The target is dihydroneopterin aldolase from a Chitinophagaceae bacterium.

Target sequence: MITIHLHNVLFYAYHGIHEEEKVLGNEYELSADIQFHEENEVIHSIQQTIDYVEIYNIIQKRMEVPSPLLETIIMDIGNSITKKYDNIRSISIHLKKNHPPVIGLQGSVGVSWQKQF

Starting antibody Fv, numbered sequentially along each chain: VH: QVQLQESGPGLVKPSQTLSLSCTVSGGSVSSSSVLWSWIRQYPGKGLEWIGYIYKREIINYNPSLKSRITISQHTSENQFSLKLNSVTVADTAVYYCARNGEDKGGGRAYAIWGQGTMVTVSS VL: QSVLTQPPSASGSPGQSVTISCTGTSSDAVYFNYASWYQHHPGKAPKLIISEVSKRPSGVPDRFSGSKSGNTASLTVSGLQAEDEAEYYCSSPGRGKTQVFGGGTKLTVL

The predicted pose of the binder on its target:
């Protein structure tokens, strides 16, 4: 079993339901863990693995489209990845908004999406 | 059409406070989809972002100037203002007010600028 | 401290094309989807010419175009004319909901 990690990947985007988020934007942080079963004793080519550059491109394209809910964004990302790679055994994605516009909240908020096959 | 006009003193002595106002006409300073901004240009140098105010409540400043800046919104005069404390000759610049935000779906850019006002800091 | 680096000068002959770059750090690449460009003639206010990388506001000639690749935004002026001689500034959002300007490029039409 091989796990591909994307950790603490930064994005700037204008997601959210609040007008301030649509005007000011916010910083987002995404992490993903993607497991697949290797078919070879040793992987020697990009075609034998899941390309993390392609995973990043899928994520980036979705993050560029403003949406009200983080749940929608993370589900779309997860569905796009699993549609592209049919050999995934498990996937876990975490998406957080670093500076939510909630009075008194000084941390981040986020959602997780995960599936096993 | 929205227009912006800066006003304030052209000459300020070192250690004093620079106070500038920007008058908004053809629109409201209370607009909810824009950033009311201050930007300056040093003589012979480039543009420097000073800060903005959004809906009277959310104010962000250039970190290098943060300890000396106050930006305020004055709804009754349809204005927003800049105060810069403890000025030195290094604060000599042309000061612009500008609006960043929604303009014909133009997105997040400074589409509307004042004409600028020259401020000289000199003893 | 976010810094957008532009070449201090650029030049071209009438009718030619000139490209001006605006480079941030690699960590700034996420902000460059929102890069904008300003033309500044001395004694006048800056004028927005490109927003959100490649959008031209109404009234800006189509000989001005914008693009980006990674942490570099580019402004291209084609069909260069004498009135294009000006200072050009890029801008983008920065960390902590700040805004950043590049150092500016003086474009000379030869």
């Amino acid at each position: 079993m091989i796990t591909i990690h994307l950790h603490n990947v930064l994005f700037y985007a204008y997601h959210g339901i609040h007008e301030e988020e649509k005007v000011l934007g916010n910083e987002y942080e995404l992490s993903a863990d993607i497991q697949f079963h290797e078919e070879n004793e040793v992987i020697h080519s990009i075609q034998q693995t899941i390309d993390y550059v392609e995973i990043y491109n899928i994520i980036q394209k979705r993050m560029e489209v403003p949406s009200p809910l983080l749940e929608t964004i993370i589900m779309d990302i997860g569905n796009s990845i699993t549609k592209k790679y049919d050999n995934i055994r498990s996937i876990s994605i975490h998406l957080k908004k670093n500076h939510p516009p909630v009075i008194g909240l000084q941390g981040s908020v986020g959602v997780s999406w995960q599936k096993q096959f | 059409q929205v227009q912006l006009q800066e006003s304030g003193p052209g000459l300020v002595k070192p250690s004093q406070t620079l106070s500038l106002s920007c008058t908004v006409s053809g629109g409201s300073v209370s607009s909810s989809s824009v950033l009311w901004s201050w930007i300056r240009q040093y003589p012979g140098k480039g543009l420097e972002w000073i800060g903005y105010i959004y809906k009277r409540e959310i104010i962000n400043y250039n970190p290098s100037l943060k300890s000396r800046i106050t930006i305020s919104q004055h709804t009754s005069e349809n204005q927003f203002s800049l105060k810069l404390n403890s000025v030195t000759v290094a604060d000599t610049a042309v000061y612009y007010c500008a609006r960043n935000g929604e303009d014909k779906g133009g997105g997040r850019a400074y589409a509307i600028w004042g004409q600028g006002t020259m401020v000289t800091v000199s003893s | 401290q976010s810094v957008l680096t532009q070449p201090p000068s650029a030049s071209g002959s009438p009718g030619q094309s000139v490209t001006i770059s605006c480079t941030g750090t690699s960590s700034d690449a996420v902000y460059f989807n929102y890069a904008s460009w300003y033309q500044h003639h001395p004694g006048k206010a800056p004028k927005l010419i490109i927003s959100e990388v490649s959008k031209r506001p109404s009234g800006v000639p189509d000989r001005f175009s914008g693009s980006k690749s990674g942490n570099t935004a580019s402004l291209t002026v084609s069909g260069l004319q004498a009135e294009d001689e000006a200072e050009y500034y890029c801008s983008s959002p920065g960390r902590g909901k700040t805004q950043v300007f590049g150092g500016g490029t003086k474009l000379t039409v030869l």

All structures and binding effects here are computed predictions, not measurements.

## Light-chain Y31K

Q: In CDR-L1, light-chain Y31 rests against target Y12 and hydrogen-bonds to target E27. Any binding benefit from Y31K?

A: None. It is predicted to be a severe liability, and the mutant cannot be placed reliably on the target. Lysine could in principle pair with glutamate, but probably cannot replace the ring's broad contact. The starting design remains the template.

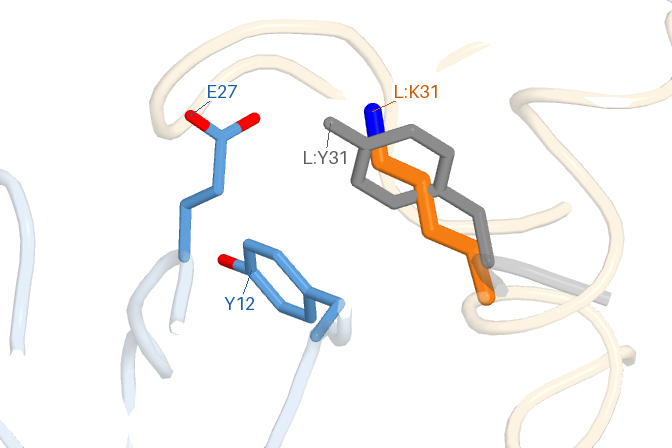
Light-chain Y31K near target Y12 and E27, with the old side chain gray, the new one orange and target residues blue. Each close-up shows one of several predicted models, with close polar atoms joined by dashes; the description keeps to bonds found in a majority of the models.

## Heavy-chain I58L

Q: In CDR-H2, heavy-chain I58 lies against target helix residues E20 and L24. Predict the consequence of I58L for target engagement.

A: Probably no change, so the template stays. Leucine keeps the contact with E20 but loses L24, which suggests some slack here.

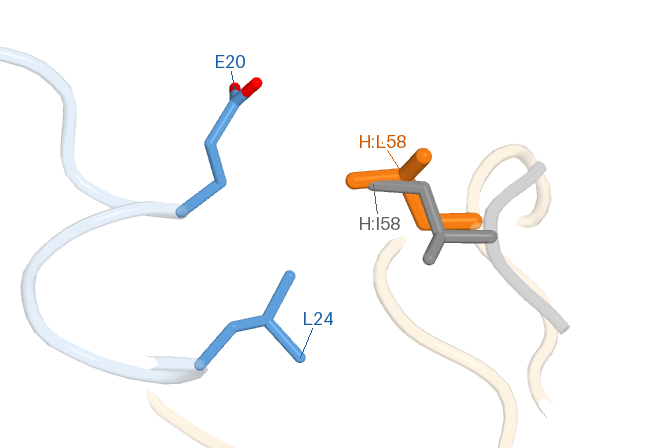
Heavy-chain I58L with target E20 and L24.

## Heavy-chain S33Y

Q: In CDR-H1, heavy-chain S33 only grazes target E19 and V23. Does S33Y weaken the interaction?

A: No, the predicted interaction is essentially unaffected. Tyrosine settles against both residues, heavy-chain S32 and K55 gain polar links to E19, and light-chain K97 bonds to the target G25 backbone. These additions bring no clear gain, and the replacement is dropped.

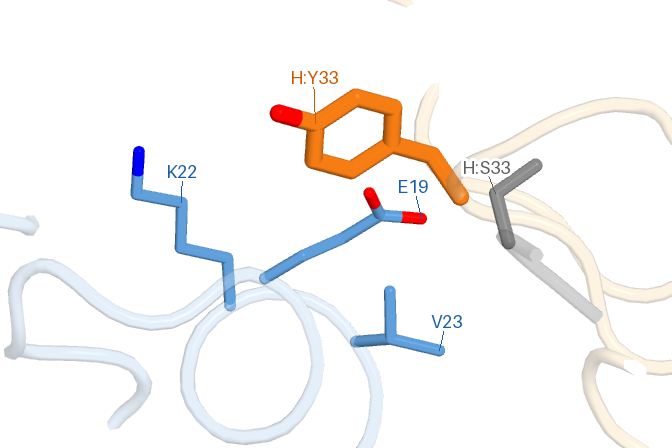
Heavy-chain S33Y with target E19, K22 and V23.

## Heavy-chain R108L

Q: In CDR-H3, heavy-chain R108 leans on target Y14 and hydrogen-bonds to the target K22 backbone. Any binding benefit from R108L?

A: Yes, a predicted benefit, and this mutant becomes the template. Leucine only brushes target Y12, Y14, V23 and L24. Heavy-chain Y54 gains target L24 and light-chain Y31 gains target L10 and F11, while heavy-chain L35 loses V23 and light-chain V30 loses F11. The smaller, uncharged side chain may let the surrounding loops seat better.

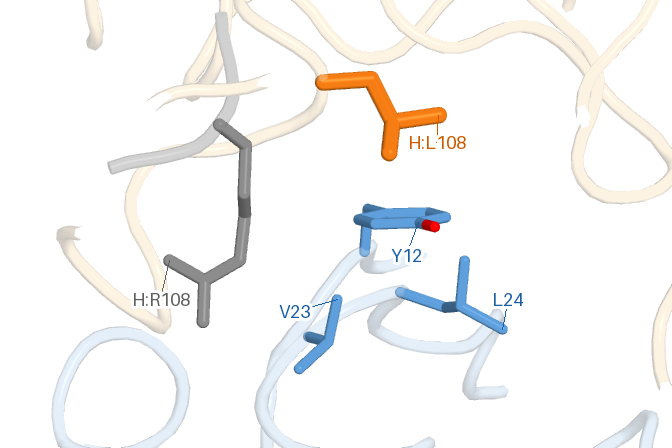
Heavy-chain R108L with target Y12, V23 and L24, the old binder overlaid on the new pose.

## Light-chain K97R

Q: In CDR-L3, light-chain K97 hydrogen-bonds to the target G25 backbone and rests against target H99. Predict the consequence of K97R for target engagement.

A: Probably weaker engagement, so lysine stays. Arginine keeps the G25 bond and trades the close contact with H99 for a bond to its backbone. Charge alone seems insufficient, and the bulkier tip may fit less well.

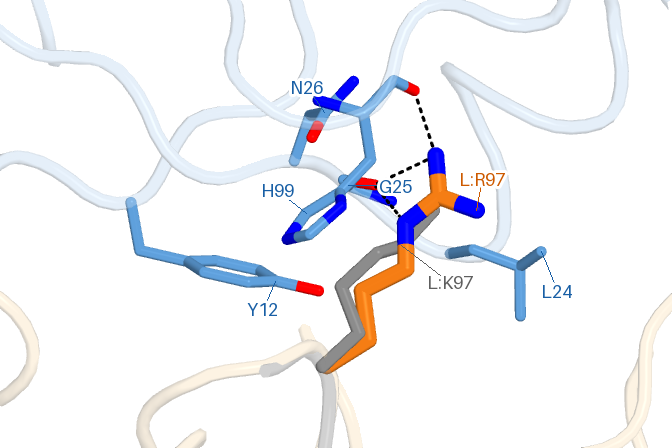
Light-chain K97R with target Y12, L24, G25, N26 and H99.

## Heavy-chain Y52I

Q: In CDR-H2, heavy-chain Y52 sits against target L24. Does Y52I weaken the interaction?

A: No, the modelled interaction is about the same, and the template is unchanged. Isoleucine hardly reaches L24, so this ring appears dispensable.

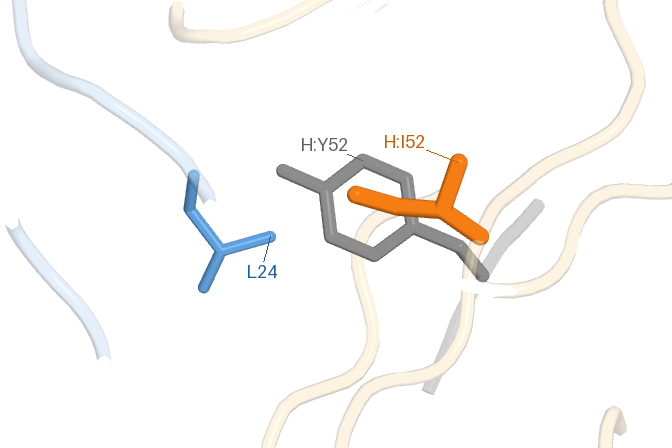
Heavy-chain Y52I with target L24.

## Heavy-chain G105P

Q: In CDR-H3, heavy-chain G105 makes faint contact with target Y14 and K22. Any binding benefit from G105P?

A: None. It is a predicted liability and is discarded. Proline only skims K22. Such slight contacts explain little, but proline restricts the backbone and removes its NH, which may disturb this glycine-rich loop.

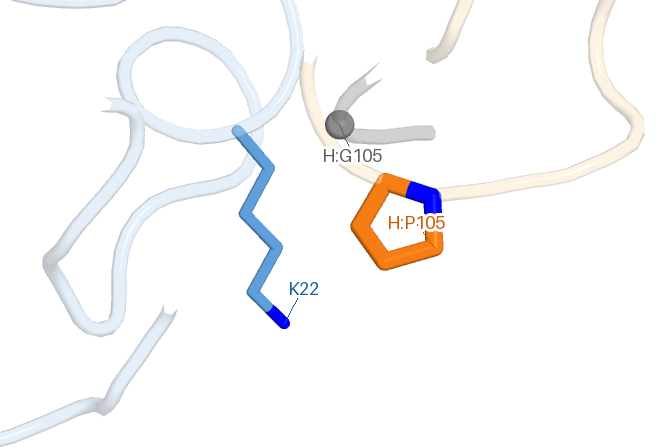
Heavy-chain G105P with target K22, the old binder overlaid on the new pose.

## Light-chain K97P

Q: Light-chain K97 still contacts target H99 and bonds to the target G25 backbone. Predict the consequence of K97P for target engagement.

A: Probably weaker engagement, so the template stands. Proline meets target Y12 instead. Hydrogen bonds from light-chain N33 to target E64 and from light-chain G96 to target E27 also vanish. As with arginine, the likely problem is losing lysine's slender, flexible reach.

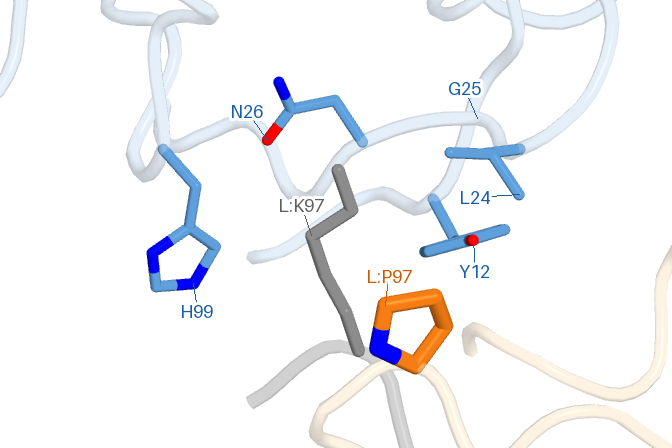
Light-chain K97P with target Y12, L24, G25, N26 and H99.

## Light-chain G96I

Q: In CDR-L3, the backbone of light-chain G96 hydrogen-bonds to target E27. Does G96I weaken the interaction?

A: Yes, it is predicted to, and glycine stays. Isoleucine loses that bond and lies against target H99, while light-chain K97 shifts from resting on H99 to bonding with its backbone. A branched side chain probably pushes the loop out of its preferred shape.

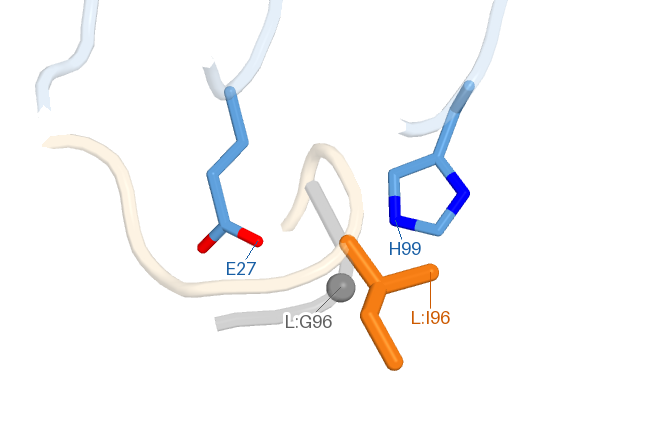
Light-chain G96I with target E27 and H99.

## Light-chain P93I

Q: In CDR-L3, light-chain P93 presses against target Y12. Any binding benefit from P93I?

A: Yes, a predicted benefit, making R108L + P93I the template. Isoleucine keeps the Y12 contact, and light-chain Y34 gains a hydrogen bond to the Y12 backbone. Light-chain K97 leaves target H99 to rest on Y12 and bond to target N26. Removing proline's constraint while staying hydrophobic may help the loops close around Y12.

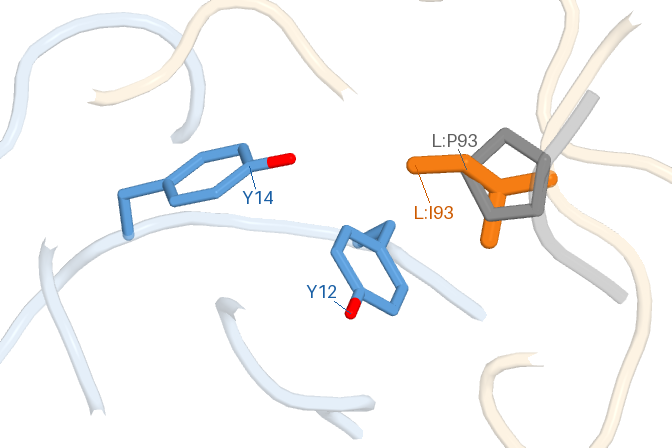
Light-chain P93I with target Y12 and Y14.

## Heavy-chain L108R

Q: Heavy-chain L108 now makes only glancing contact with target Y14. Predict the consequence of L108R for target engagement.

A: Probably no change, so leucine stays. Arginine regains its contact with Y14 and its bond to the target K22 backbone. However, heavy-chain K104, G105 and G107 lose their polar links to target E19, K22 and Y14, respectively. The two arrangements may offset each other, so leucine's earlier advantage seems to depend on context.

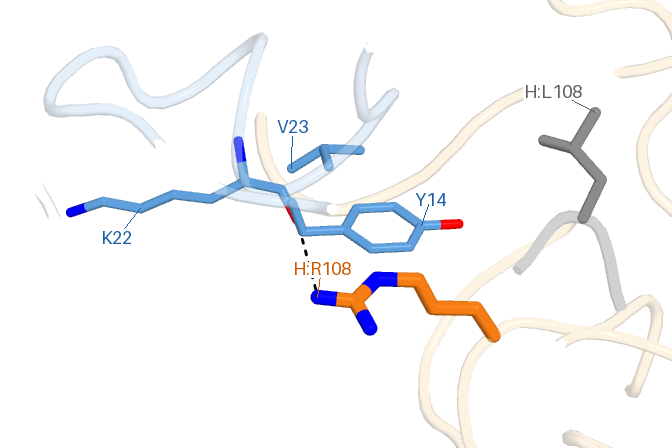
Heavy-chain L108R with target Y14, K22 and V23, the old binder overlaid on the new pose.

## Heavy-chain S33I

Q: Heavy-chain S33 remains at the fringe of target E19 and V23. Does S33I weaken the interaction?

A: No, it is expected to be essentially unaffected, and serine is retained. Isoleucine touches the same residues just as lightly, so its extra hydrophobic surface apparently goes unused.

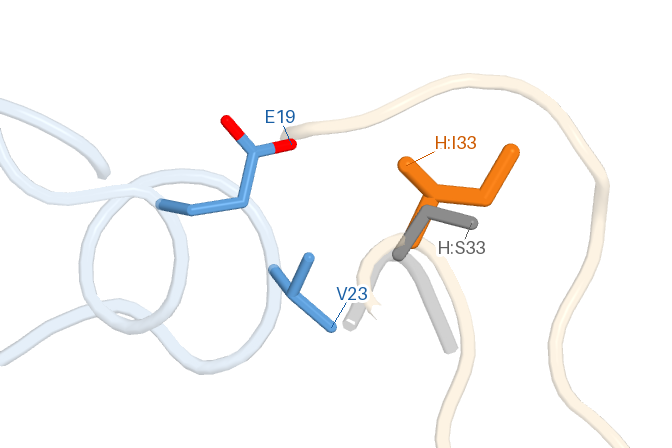
Heavy-chain S33I with target E19 and V23.

## Heavy-chain Y54S

Q: In CDR-H2, heavy-chain Y54 covers target E20, V23 and L24. Any binding benefit from Y54S?

A: None. It is a modelled liability, so tyrosine stays. Serine makes no lasting target contact, and heavy-chain I58 loses L24, although light-chain K97 picks it up. Serine is probably too small to cover this largely nonpolar helix face.

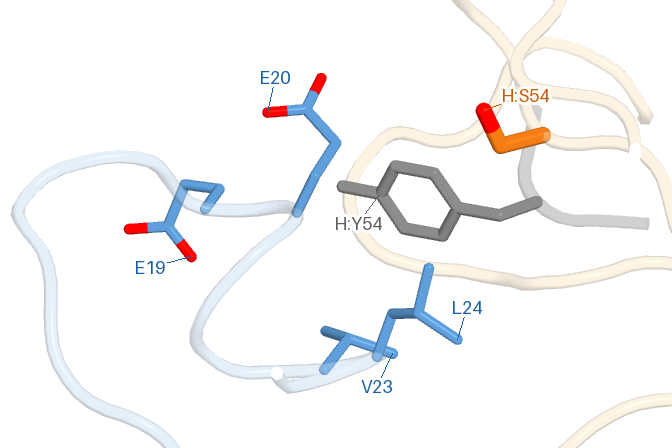
Heavy-chain Y54S with target E19, E20, V23 and L24.

## Heavy-chain G107S

Q: In CDR-H3, the backbone of heavy-chain G107 hydrogen-bonds to target Y14. Predict the consequence of G107S for target engagement.

A: Probably no change, and the template is kept. Serine makes the same backbone bond, so there seems to be room for a small side chain.

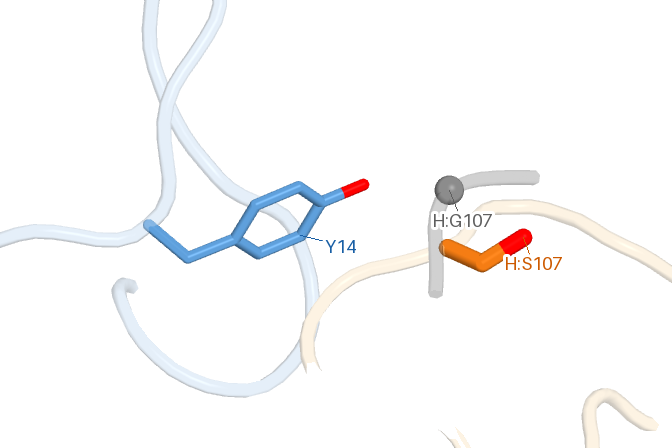
Heavy-chain G107S with target Y14.

## Heavy-chain S33F

Q: Heavy-chain S33 is still only just within reach of target E19 and V23. Does S33F weaken the interaction?

A: No, the computed interaction holds steady, and serine stays. Phenylalanine lies against target E19, K22 and V23, and its backbone bonds to E19. Heavy-chain Y54 also contacts and bonds to E19, while the salt bridge to E19 passes from heavy-chain K104 to K55. As with tyrosine, extra contacts at this edge appear to add little.

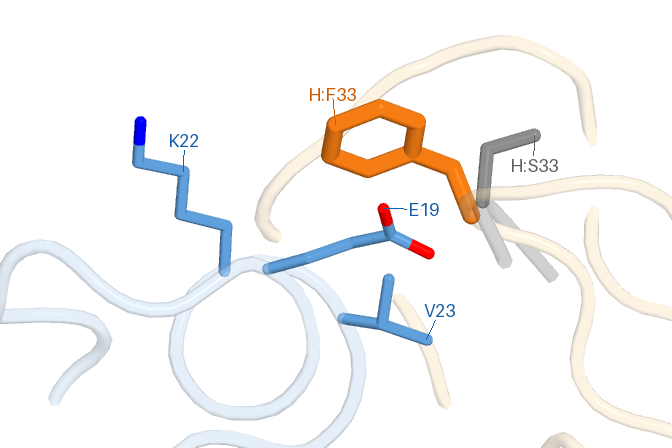
Heavy-chain S33F with target E19, K22 and V23.

## What this target wants

The best design carries heavy-chain R108L + light-chain P93I. It is predicted to bind far better than the starting design, with moderate confidence in the modelled interface.

Final sequence: VH: QVQLQESGPGLVKPSQTLSLSCTVSGGSVSSSSVLWSWIRQYPGKGLEWIGYIYKREIINYNPSLKSRITISQHTSENQFSLKLNSVTVADTAVYYCARNGEDKGGGLAYAIWGQGTMVTVSS VL: QSVLTQPPSASGSPGQSVTISCTGTSSDAVYFNYASWYQHHPGKAPKLIISEVSKRPSGVPDRFSGSKSGNTASLTVSGLQAEDEAEYYCSSIGRGKTQVFGGGTKLTVL

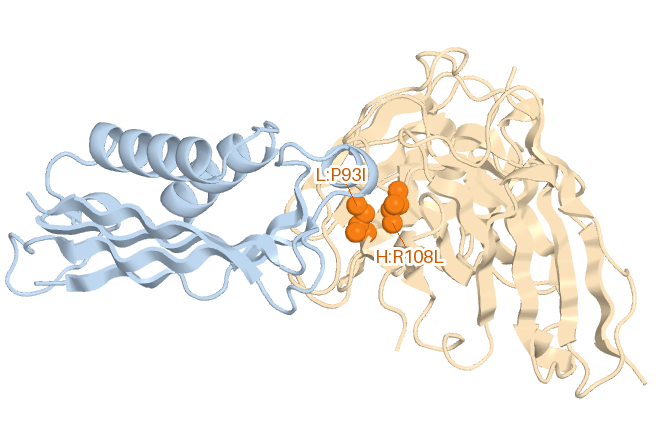
The final complex, with the target pale blue, the binder pale orange and side chains that differ from the start shown as orange spheres.

On the target's strands, the predictions favor surrounding Y12 with aromatic and hydrophobic side chains: light-chain Y31, Y34 and I93. Target E27 takes hydrogen bonds from light-chain Y31 and the G96 backbone, plus a salt bridge from light-chain R95, an untested position. Light-chain 96 favors glycine, and 97 favors lysine, which reaches target G25 and N26.

On the target's helix, the predictions favor a large side chain such as tyrosine at heavy-chain 54, covering E20, V23 and L24. Heavy-chain 33, 52 and 58 tolerate the replacements tried without gaining from them. CDR-H3 does well with glycine at 105, a small residue at 107 and leucine at 108, although arginine at 108 is comparable once light-chain I93 is present.

The predictions argue against lysine at light-chain 31, serine at heavy-chain 54, isoleucine at light-chain 96, arginine or proline at light-chain 97, and proline at heavy-chain 105. Added contacts alone do not signal a better design.